Designing a minibinder against a Leptospira YdhG-like protein

The target is a YdhG-like domain-containing protein from Leptospira.

Target sequence: MKSSTSNPKNGIEVFYSSITKTELEIVTKLKEILKPYTSLEEKISYSVLYYFQNSRVCFIWPASIKPGPKSGVQFGFCNGYLLNDPKQILERENRKQVYCITYHSVDDVNEFILIPFLQNAIEIDLTIYKPKK

Starting binder sequence: SKEELKEAKENFLHVFEIEKRDFLDPLQMKQSRMSSEEDKKKIFEIMYKEFLSEVKETEAYKNYIRLLNQ

Backbone model:
């Protein structure tokens, strides 16, 4: 039997072919915000676009990736419960760990809100997880 | 050696718990969006196969299995 390894290019191609033009605009803006954080590796995992370091740090989940959010593009923090969020911006939905922000247009994406959460999430991952070997 | 095997096992268990969380969180998110128990079972089966594949691709798993089989 041939080894069945994941095909990152094929999974990424499927992801982008499955989403709407509006979702693509939002995803593209989010990827631009993530681009400077070179310690994060982008990977399709369980059909969702994940970013990982020691563990999975955050993800991008368009509604078209079913079953997904009802609409828009969900940006999730895998350890969201540990983030400093005094204004309670992050969406919990009865989740214990994963907190999210859902964007419905590219204009809703605010890097000045997102970047502090992202930097906090990266620091948390480095603090509580040891590197995978 | 016994020490190498013990360390490899502990490292694998650490990595396994990370992969398990990374499987369970998206599983719960997908299932919470479904009403059919049959659909929830189907998505579990699909994702569980991917979870096992991801675990087996880790260096921690490969190293532990290699030492275990010596």
């Amino acid at each position: 039997m041939k080894s069945s390894t994941s095909n990152p290019k094929n999974g990424i191609e499927v992801f982008y072919s499955s989403i709407t033009k509006t979702e693509l605009e939002i995803v593209t803006k989010l990827k631009e915000i993530l681009k400077p954080y070179t310690s994060l590796e982008e990977k399709i995992s369980y059909s969702v676009l994940y970013y990982f370091q020691n563990s999975r740090v955050c993800f991008i989940w368009p509604a078209s990736i079913k079953p997904g959010p009802k609409s828009g593009v969900q940006f999730g923090f895998c350890n969201g419960y540990l983030l400093n969020d005094p204004k309670q911006i992050l969406e919990r939905e009865n989740r214990k760990q994963v907190y999210c922000i859902t964007y419905h247009s590219v204009d809703d994406v605010n890097e000045f809100i997102l970047i502090p959460f992202l930097q906090n999430a990266i620091e948390i991952d480095l603090t509580i997880y040891k590197p995978k070997k | 050696s016994k020490e190498e095997l013990k360390e490899a096992k502990e490292n694998f268990l650490h990595v396994f718990e990370i992969e398990k969380r990374d499987f369970l969180d998206p599983l719960q998110m997908k299932q919470s969006r479904m009403s059919s128990e049959e659909d929830k079972k189907k998505i579990f089966e699909i994702m569980y196969k991917e979870f096992l594949s991801e675990v087996k691709e880790t260096e921690a798993y490969k190293n532990y299995i290699r030492l275990l089989n010596q």

Every structure and binding outcome described here comes from a computational prediction, not from a measurement.

Q: In round 1, is the binder predicted to be worse after Ser32Asp than the starting design is?

A: No, it is predicted to bind far better, and this becomes the best design so far. Neither serine nor aspartate at this spot in helix 1 keeps a steady contact with the target. Elsewhere, binder His14 leaves target Lys130, and binder Glu19 loses its salt bridge to target Lys132. These contacts do not explain the gain.

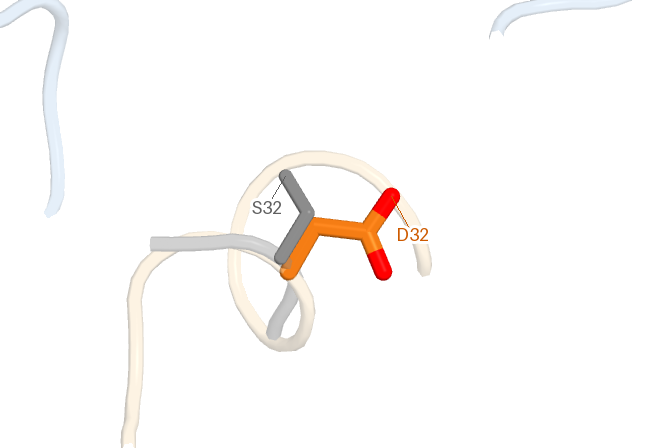
Ser32Asp is shown with the old side chain gray and the new one orange; target residues, blue in the close-ups, are too distant to appear here. The close-ups each come from a single predicted structure, whose polar contacts are dashed; only those that persist from model to model count as bonds in the text.

Q: In round 2, is predicted binding better after Asn11Phe, or not?

A: Not better; it is about the same, so Asn11 stays. This helix 1 asparagine rests against target Lys132, and the larger phenylalanine reaches target Pro131 as well. Covering more of that loop seems to add little.

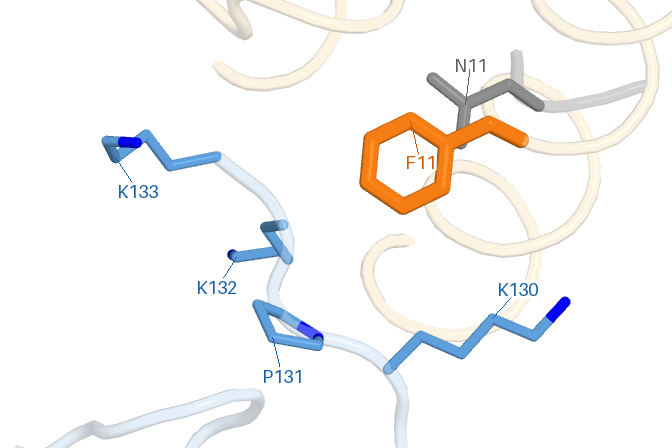
Asn11Phe is shown with target Lys130, Pro131, Lys132 and Lys133.

Q: Does the Pro26Met variant of round 3 lose predicted affinity for the target?

A: No, it gains predicted affinity, and Met26 joins Asp32 in the best design so far. Proline at this helix 1 position touches only target Tyr46. Methionine keeps that contact and extends to Val48, Tyr50, Phe59 and Trp61 on the target's strands. Binder Asp25 also gains a hydrogen bond to target Gln97, while binder Arg33 comes near the similarly charged target Arg95.

A long, flexible, nonpolar side chain probably fits this largely aromatic patch better than proline's compact ring. Removing a proline may also steady the helix, and this round cannot separate the two effects.

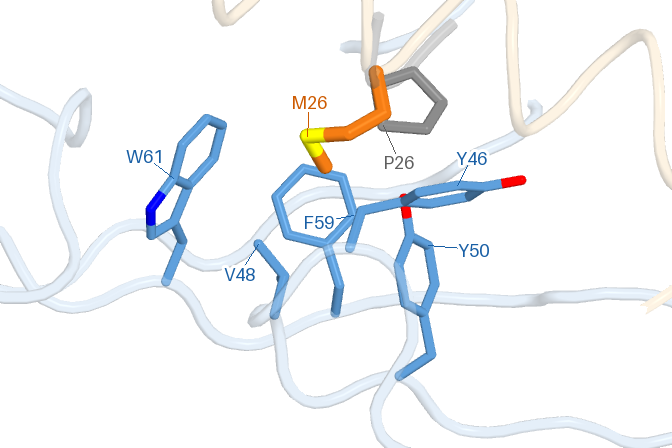
Pro26Met is shown with target Tyr46, Val48, Tyr50, Phe59 and Trp61.

Q: Might the Arg33Ile variant of round 4 be expected to bind more poorly?

A: No; predicted binding is similar, and Arg33 stays. From helix 1, the arginine lies against target Trp61, Pro67, Gly68 and Pro69, and hydrogen bonds to target Gln74 and the Pro67 backbone. Isoleucine retains only the packing against Pro67 and Gly68. Among other shifts, binder Ile43 now meets target Pro67. That contact, and relief from repulsion by target Arg95, may offset the losses.

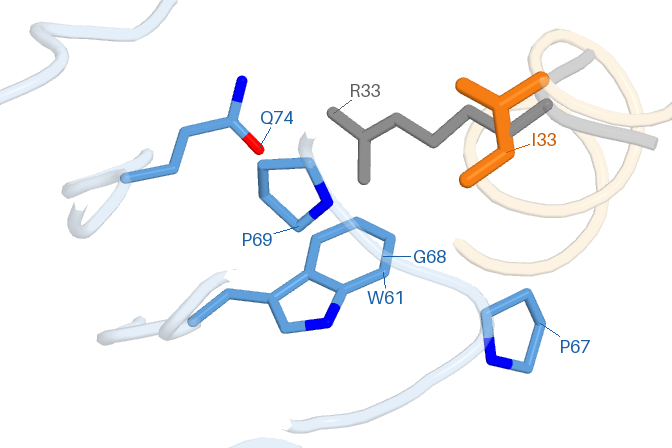
Arg33Ile is shown with target Trp61, Pro67, Gly68, Pro69 and Gln74.

Q: In round 5, is complex formation predicted to be favoured or disfavoured by Asn63Glu?

A: Neither, and the substitution is dropped. Position 63 sits in helix 3 and has no lasting contact with the target as either residue, so the new charge has no obvious partner. Binder Asn11 picks up a contact with target Lys132, to no apparent effect.

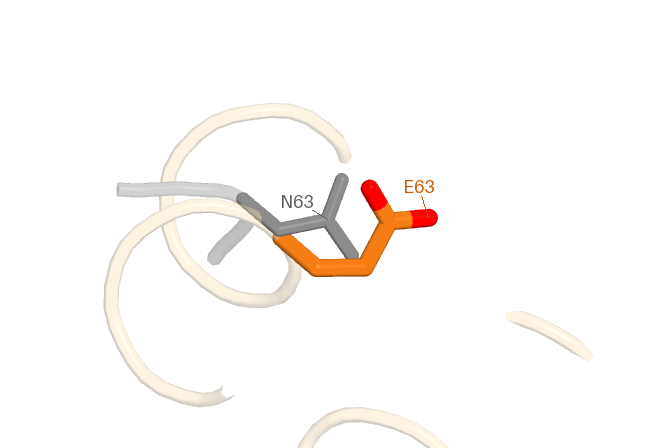
Asn63Glu is shown with no target residue close enough to draw.

Q: Before Arg33Thr from round 6 goes on an order sheet, is it predicted to hurt binding?

A: No, it is essentially neutral in the prediction, and Arg33 remains. The short threonine touches only target Gly68, giving up arginine's hydrogen bonds along with its unfavourable closeness to target Arg95. Binder Ile43 again meets target Pro67. Arginine's many contacts appear to be worth little on balance.

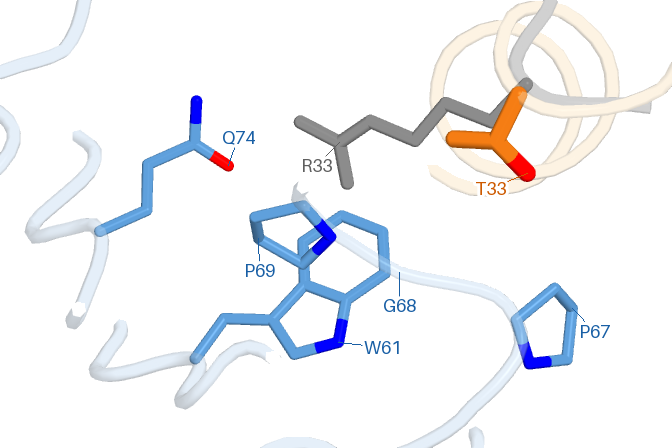
Arg33Thr is shown with target Trp61, Pro67, Gly68, Pro69 and Gln74.

Q: In round 7, does Asp32Leu make a worse binder than the best design so far?

A: No, it is predicted to bind about the same, and Asp32 is kept. Leucine has no stable target contact either, though binder Gln28 loses its hydrogen bond to the backbone of target Asn94. Since a nonpolar residue serves as well, the round 1 gain probably does not depend on negative charge.

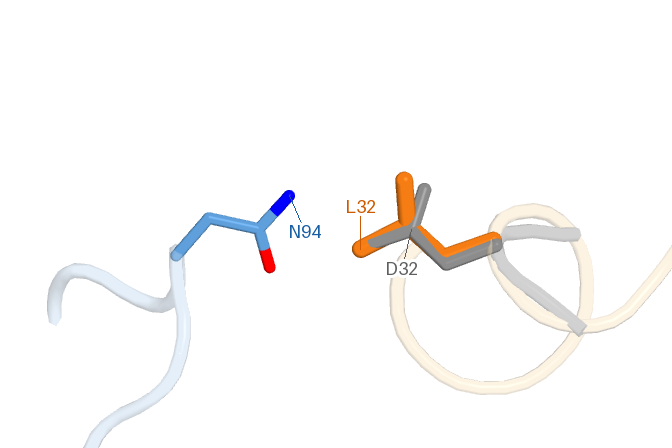
Asp32Leu is shown with target Asn94.

Q: Is binding better after Lys56Met in round 8, or not?

A: Not better; the prediction hardly moves, and Lys56 stays. Neither side chain engages the target from this helix 2 position, so removing the positive charge leaves the interface as it was.

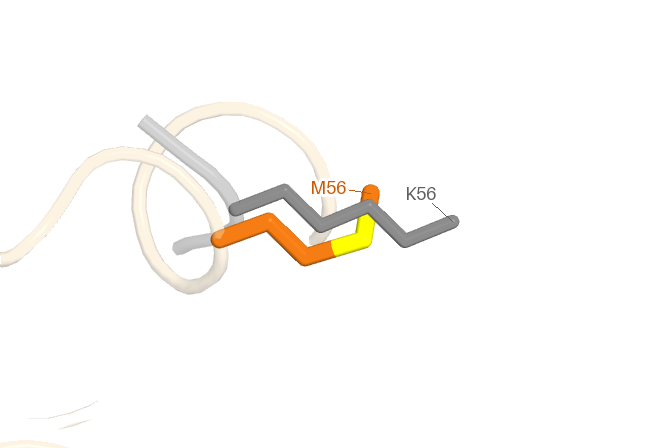
Lys56Met is shown with no target residue near enough to include.

Q: Does the Glu50Tyr variant of round 9 lose affinity for the target?

A: No, modelled affinity is preserved, but without a gain Glu50 remains. This helix 2 glutamate sits against target Tyr46 and hydrogen bonds to its backbone. The new tyrosine bonds to the backbone of target Ile44 instead and lies along target Ser45 and Tyr46. It looks like an even trade between two ways of holding the same stretch of chain.

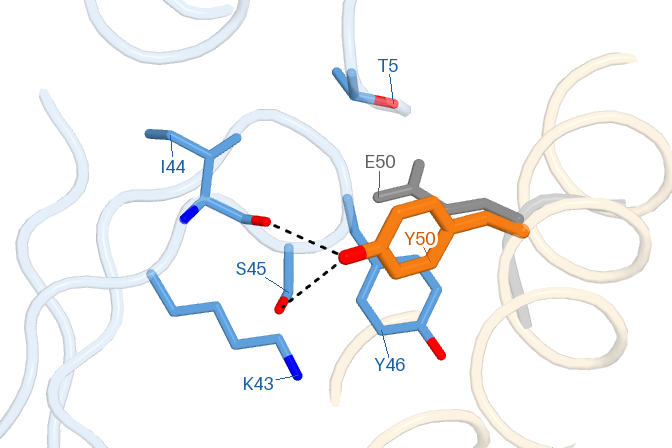
Glu50Tyr is shown with target Thr5, Lys43, Ile44, Ser45 and Tyr46.

Q: Might Phe23Gly, in round 10, be expected to weaken binding?

A: No; binding is expected to be similar, and Phe23 stays. The helix 1 phenylalanine leans on target Tyr46, which glycine only grazes. Salt bridges from binder Asp22 to target Arg56 and from binder Glu54 to target Lys43 disappear, while binder Arg21 gains a hydrogen bond to target Gln97. The contacts do not make clear why so much loss is tolerated.

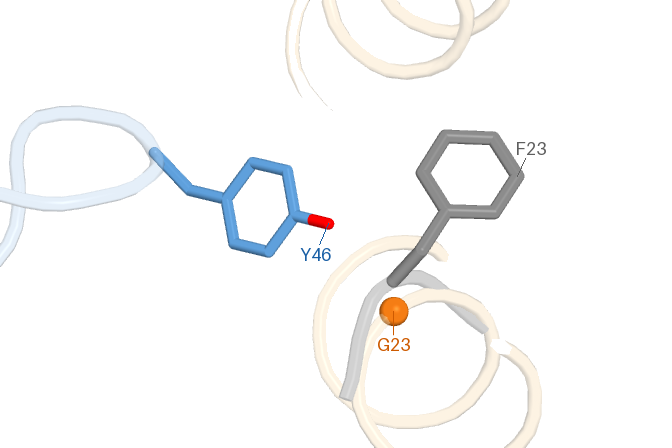
Phe23Gly is shown with target Tyr46.

Q: Is complex formation favoured or disfavoured by Phe23Leu in round 11?

A: Neither; it is predicted to be about the same, and leucine is not adopted. It takes over phenylalanine's contact with target Tyr46 and nothing else shifts, which suggests that the contact needs no aromatic ring on the binder's side.

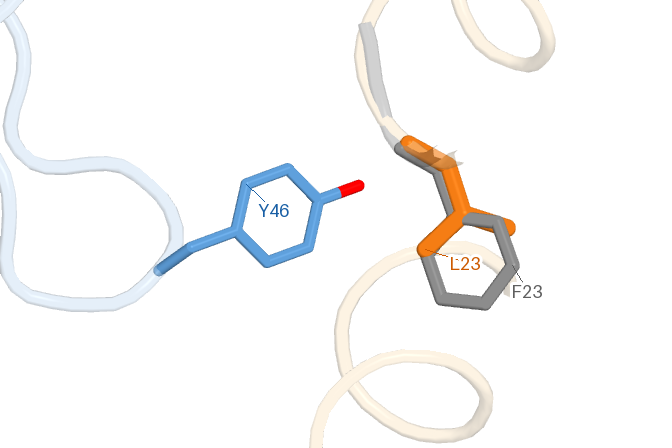
Phe23Leu is shown with target Tyr46.

Q: Would ordering the binder with Phe23Met, from round 12, hurt binding?

A: No, the computed effect is essentially neutral, so Phe23 is retained. Methionine also rests on target Tyr46. Binder Gln28 loses its bond to the backbone of target Asn94, and binder Arg33 is no longer close to target Arg95. Together with glycine and leucine, this points to an undemanding position.

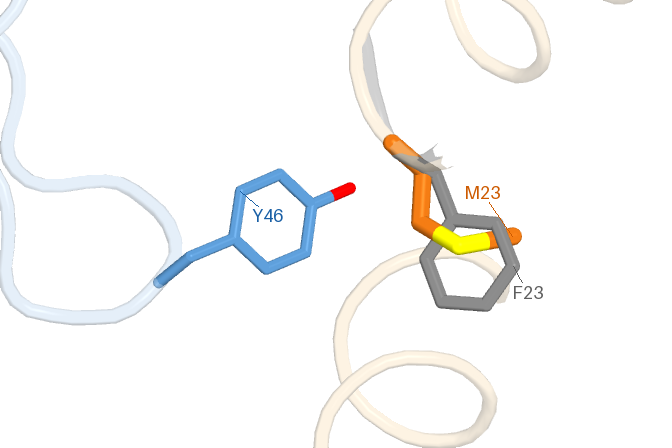
Phe23Met is shown with target Tyr46.

Q: In round 13, is the binder worse after Arg21Leu than the best design so far?

A: Yes, it is predicted to bind worse, and Arg21 stays. This helix 1 arginine hydrogen bonds to target Asn79, Tyr129 and the backbone of Arg56, and also lies against target Gln97. Leucine keeps only the Gln97 contact. Its side chain cannot form hydrogen bonds, so the likely cost is the loss of a polar link between several target loops.

The neighbours rearrange too. Binder Asp25 exchanges its bond to target Gln97 for contacts with target Arg95 and Lys96, and binder Glu19 bonds to target Tyr129. Binder Asp22 and Met26 stop packing against target Arg56 and Val48, respectively.

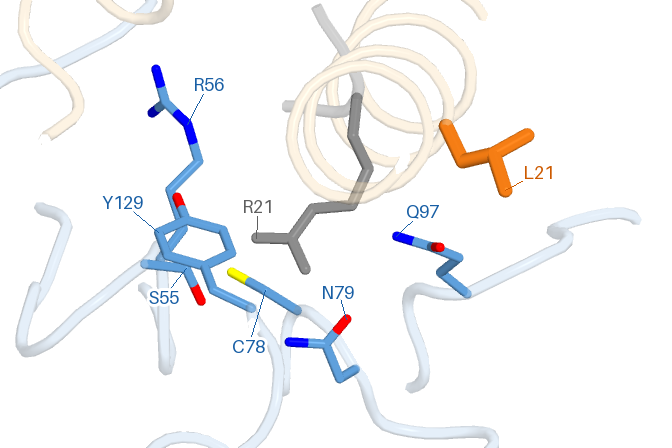
Arg21Leu is shown with target Ser55, Arg56, Cys78, Asn79, Gln97 and Tyr129.

Q: Is binding better after Met47Ser in round 14, or not?

A: Not better; predicted binding is about level, and Met47 remains. Serine still touches target Tyr46 from helix 2, although binder Met26 loses its packing against target Phe59, as does binder Lys30 against target Tyr46. Methionine's bulk seems dispensable here.

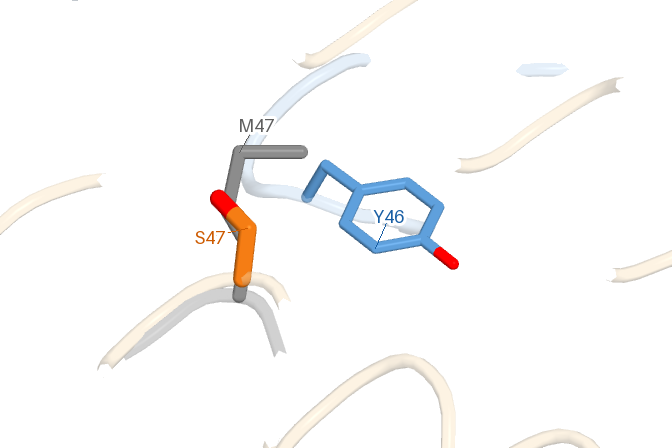
Met47Ser is shown with target Tyr46.

Q: Does the Phe51Asp variant of round 15 lose affinity for the target?

A: Yes, predicted affinity falls, so Phe51 is kept. The helix 2 phenylalanine only brushes target Tyr46, whereas aspartate hydrogen bonds to it, so the target contacts alone do not explain the drop. The ring may help hold the binder's helices together, or a charge here may pay more for shedding water than the new bond returns.

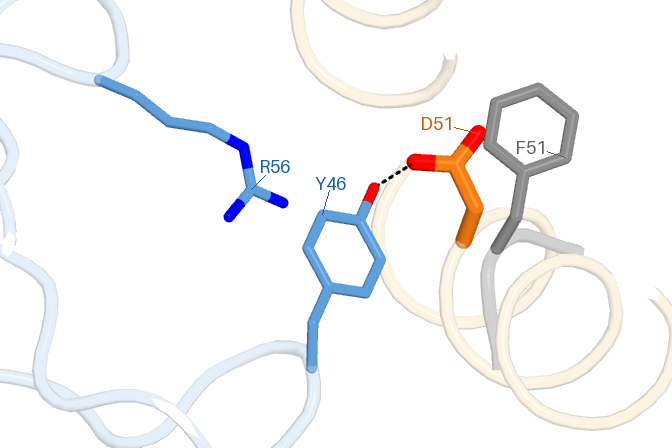
Phe51Asp is shown with target Tyr46 and Arg56.

Q: In round 16, is complex formation favoured or disfavoured by Glu59Met?

A: Neither, according to the prediction, and Glu59 stays. This helix 3 glutamate makes only glancing contact with target Lys133, and methionine makes none that lasts. Binder Arg21 gains a bond to target Gln97, and binder Arg33 parts from target Arg95. Any attraction between the glutamate and the lysine seems to matter little.

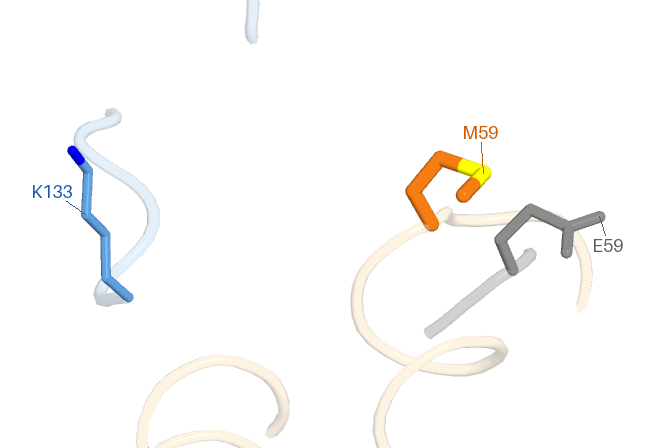
Glu59Met is shown with target Lys133.

Q: Might the Met47Leu variant of round 17 be expected to bind more poorly?

A: No; similar binding is expected, and the substitution is not carried forward. Leucine, another nonpolar residue of similar size, preserves the contact with target Tyr46. Binder Met26 loses touch with target Phe59, while binder Arg33 moves its hydrogen bond from the backbone of target Pro67 to that of Gly68 and is no longer near target Arg95. As with serine, the position appears forgiving.

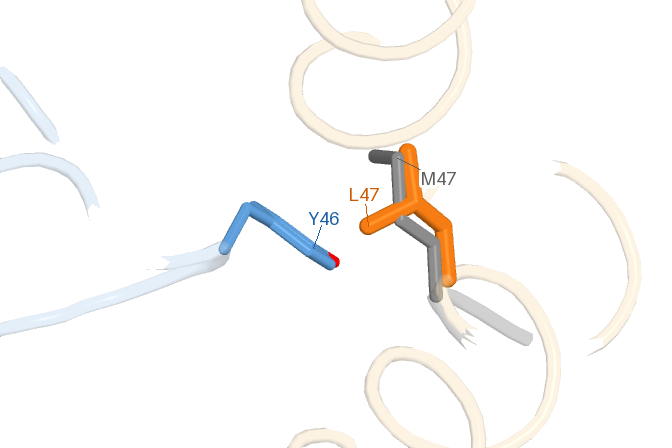
Met47Leu is shown with target Tyr46.

Q: Before Arg33Tyr from round 18 goes on an order sheet, does it hurt binding?

A: No, it is predicted to be essentially neutral, and Arg33 is kept. Tyrosine retains the packing against target Trp61, Gly68 and Pro69 and the hydrogen bond to target Gln74, without placing a charge near target Arg95. It lets go of target Pro67, which binder Ile43 picks up. Despite preserving more of arginine's contacts, it fares much like isoleucine and threonine.

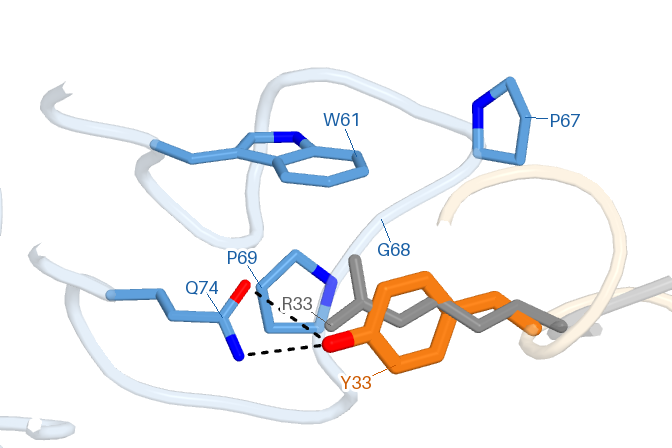
Arg33Tyr is shown with target Trp61, Pro67, Gly68, Pro69 and Gln74.

The best design overall is Ser32Asp/Pro26Met. It is predicted to bind far better than the starting design, and its interface is modelled with confidence.

Final binder sequence: SKEELKEAKENFLHVFEIEKRDFLDMLQMKQDRMSSEEDKKKIFEIMYKEFLSEVKETEAYKNYIRLLNQ

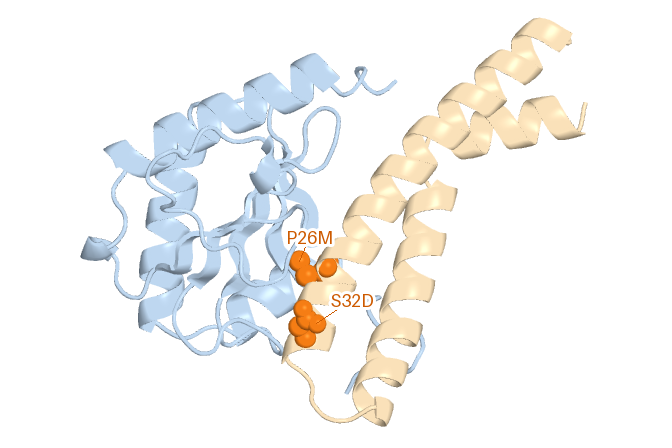
The whole final complex is shown with the target pale blue, the binder pale orange and the Ser32Asp/Pro26Met side chains as orange spheres.

The predictions favour a binder that lays helix 1 across the target's nonpolar strand surface and ties it to the surrounding loops with hydrogen bonds. At binder position 26, they prefer methionine to proline, probably for its reach across target Tyr46, Val48, Tyr50, Phe59 and Trp61. At position 21, they favour a long hydrogen bond donor, arginine, linking target Arg56, Asn79 and Tyr129. At position 32, aspartate does far better than serine and leucine does about as well as aspartate, for reasons the contacts do not reveal.

Other binder residues fill out the modelled interface but are never varied, so their importance is unknown. Met29 covers target Phe59, Trp61 and Val98, and Lys30 bonds to the backbone of target Tyr46. The binder's acidic Glu19, Asp22 and Glu54 pair with target Arg56, and Glu54 also pairs with target Lys43.

Binder positions 23, 33, 47 and 50 touch the target yet accept every replacement tried, and the substitutions at 11, 56, 59 and 63 make little predicted difference. What the predictions advise against is proline at 26, serine at 32, a nonpolar leucine in place of Arg21, and a charged aspartate in place of Phe51, even though it adds a hydrogen bond.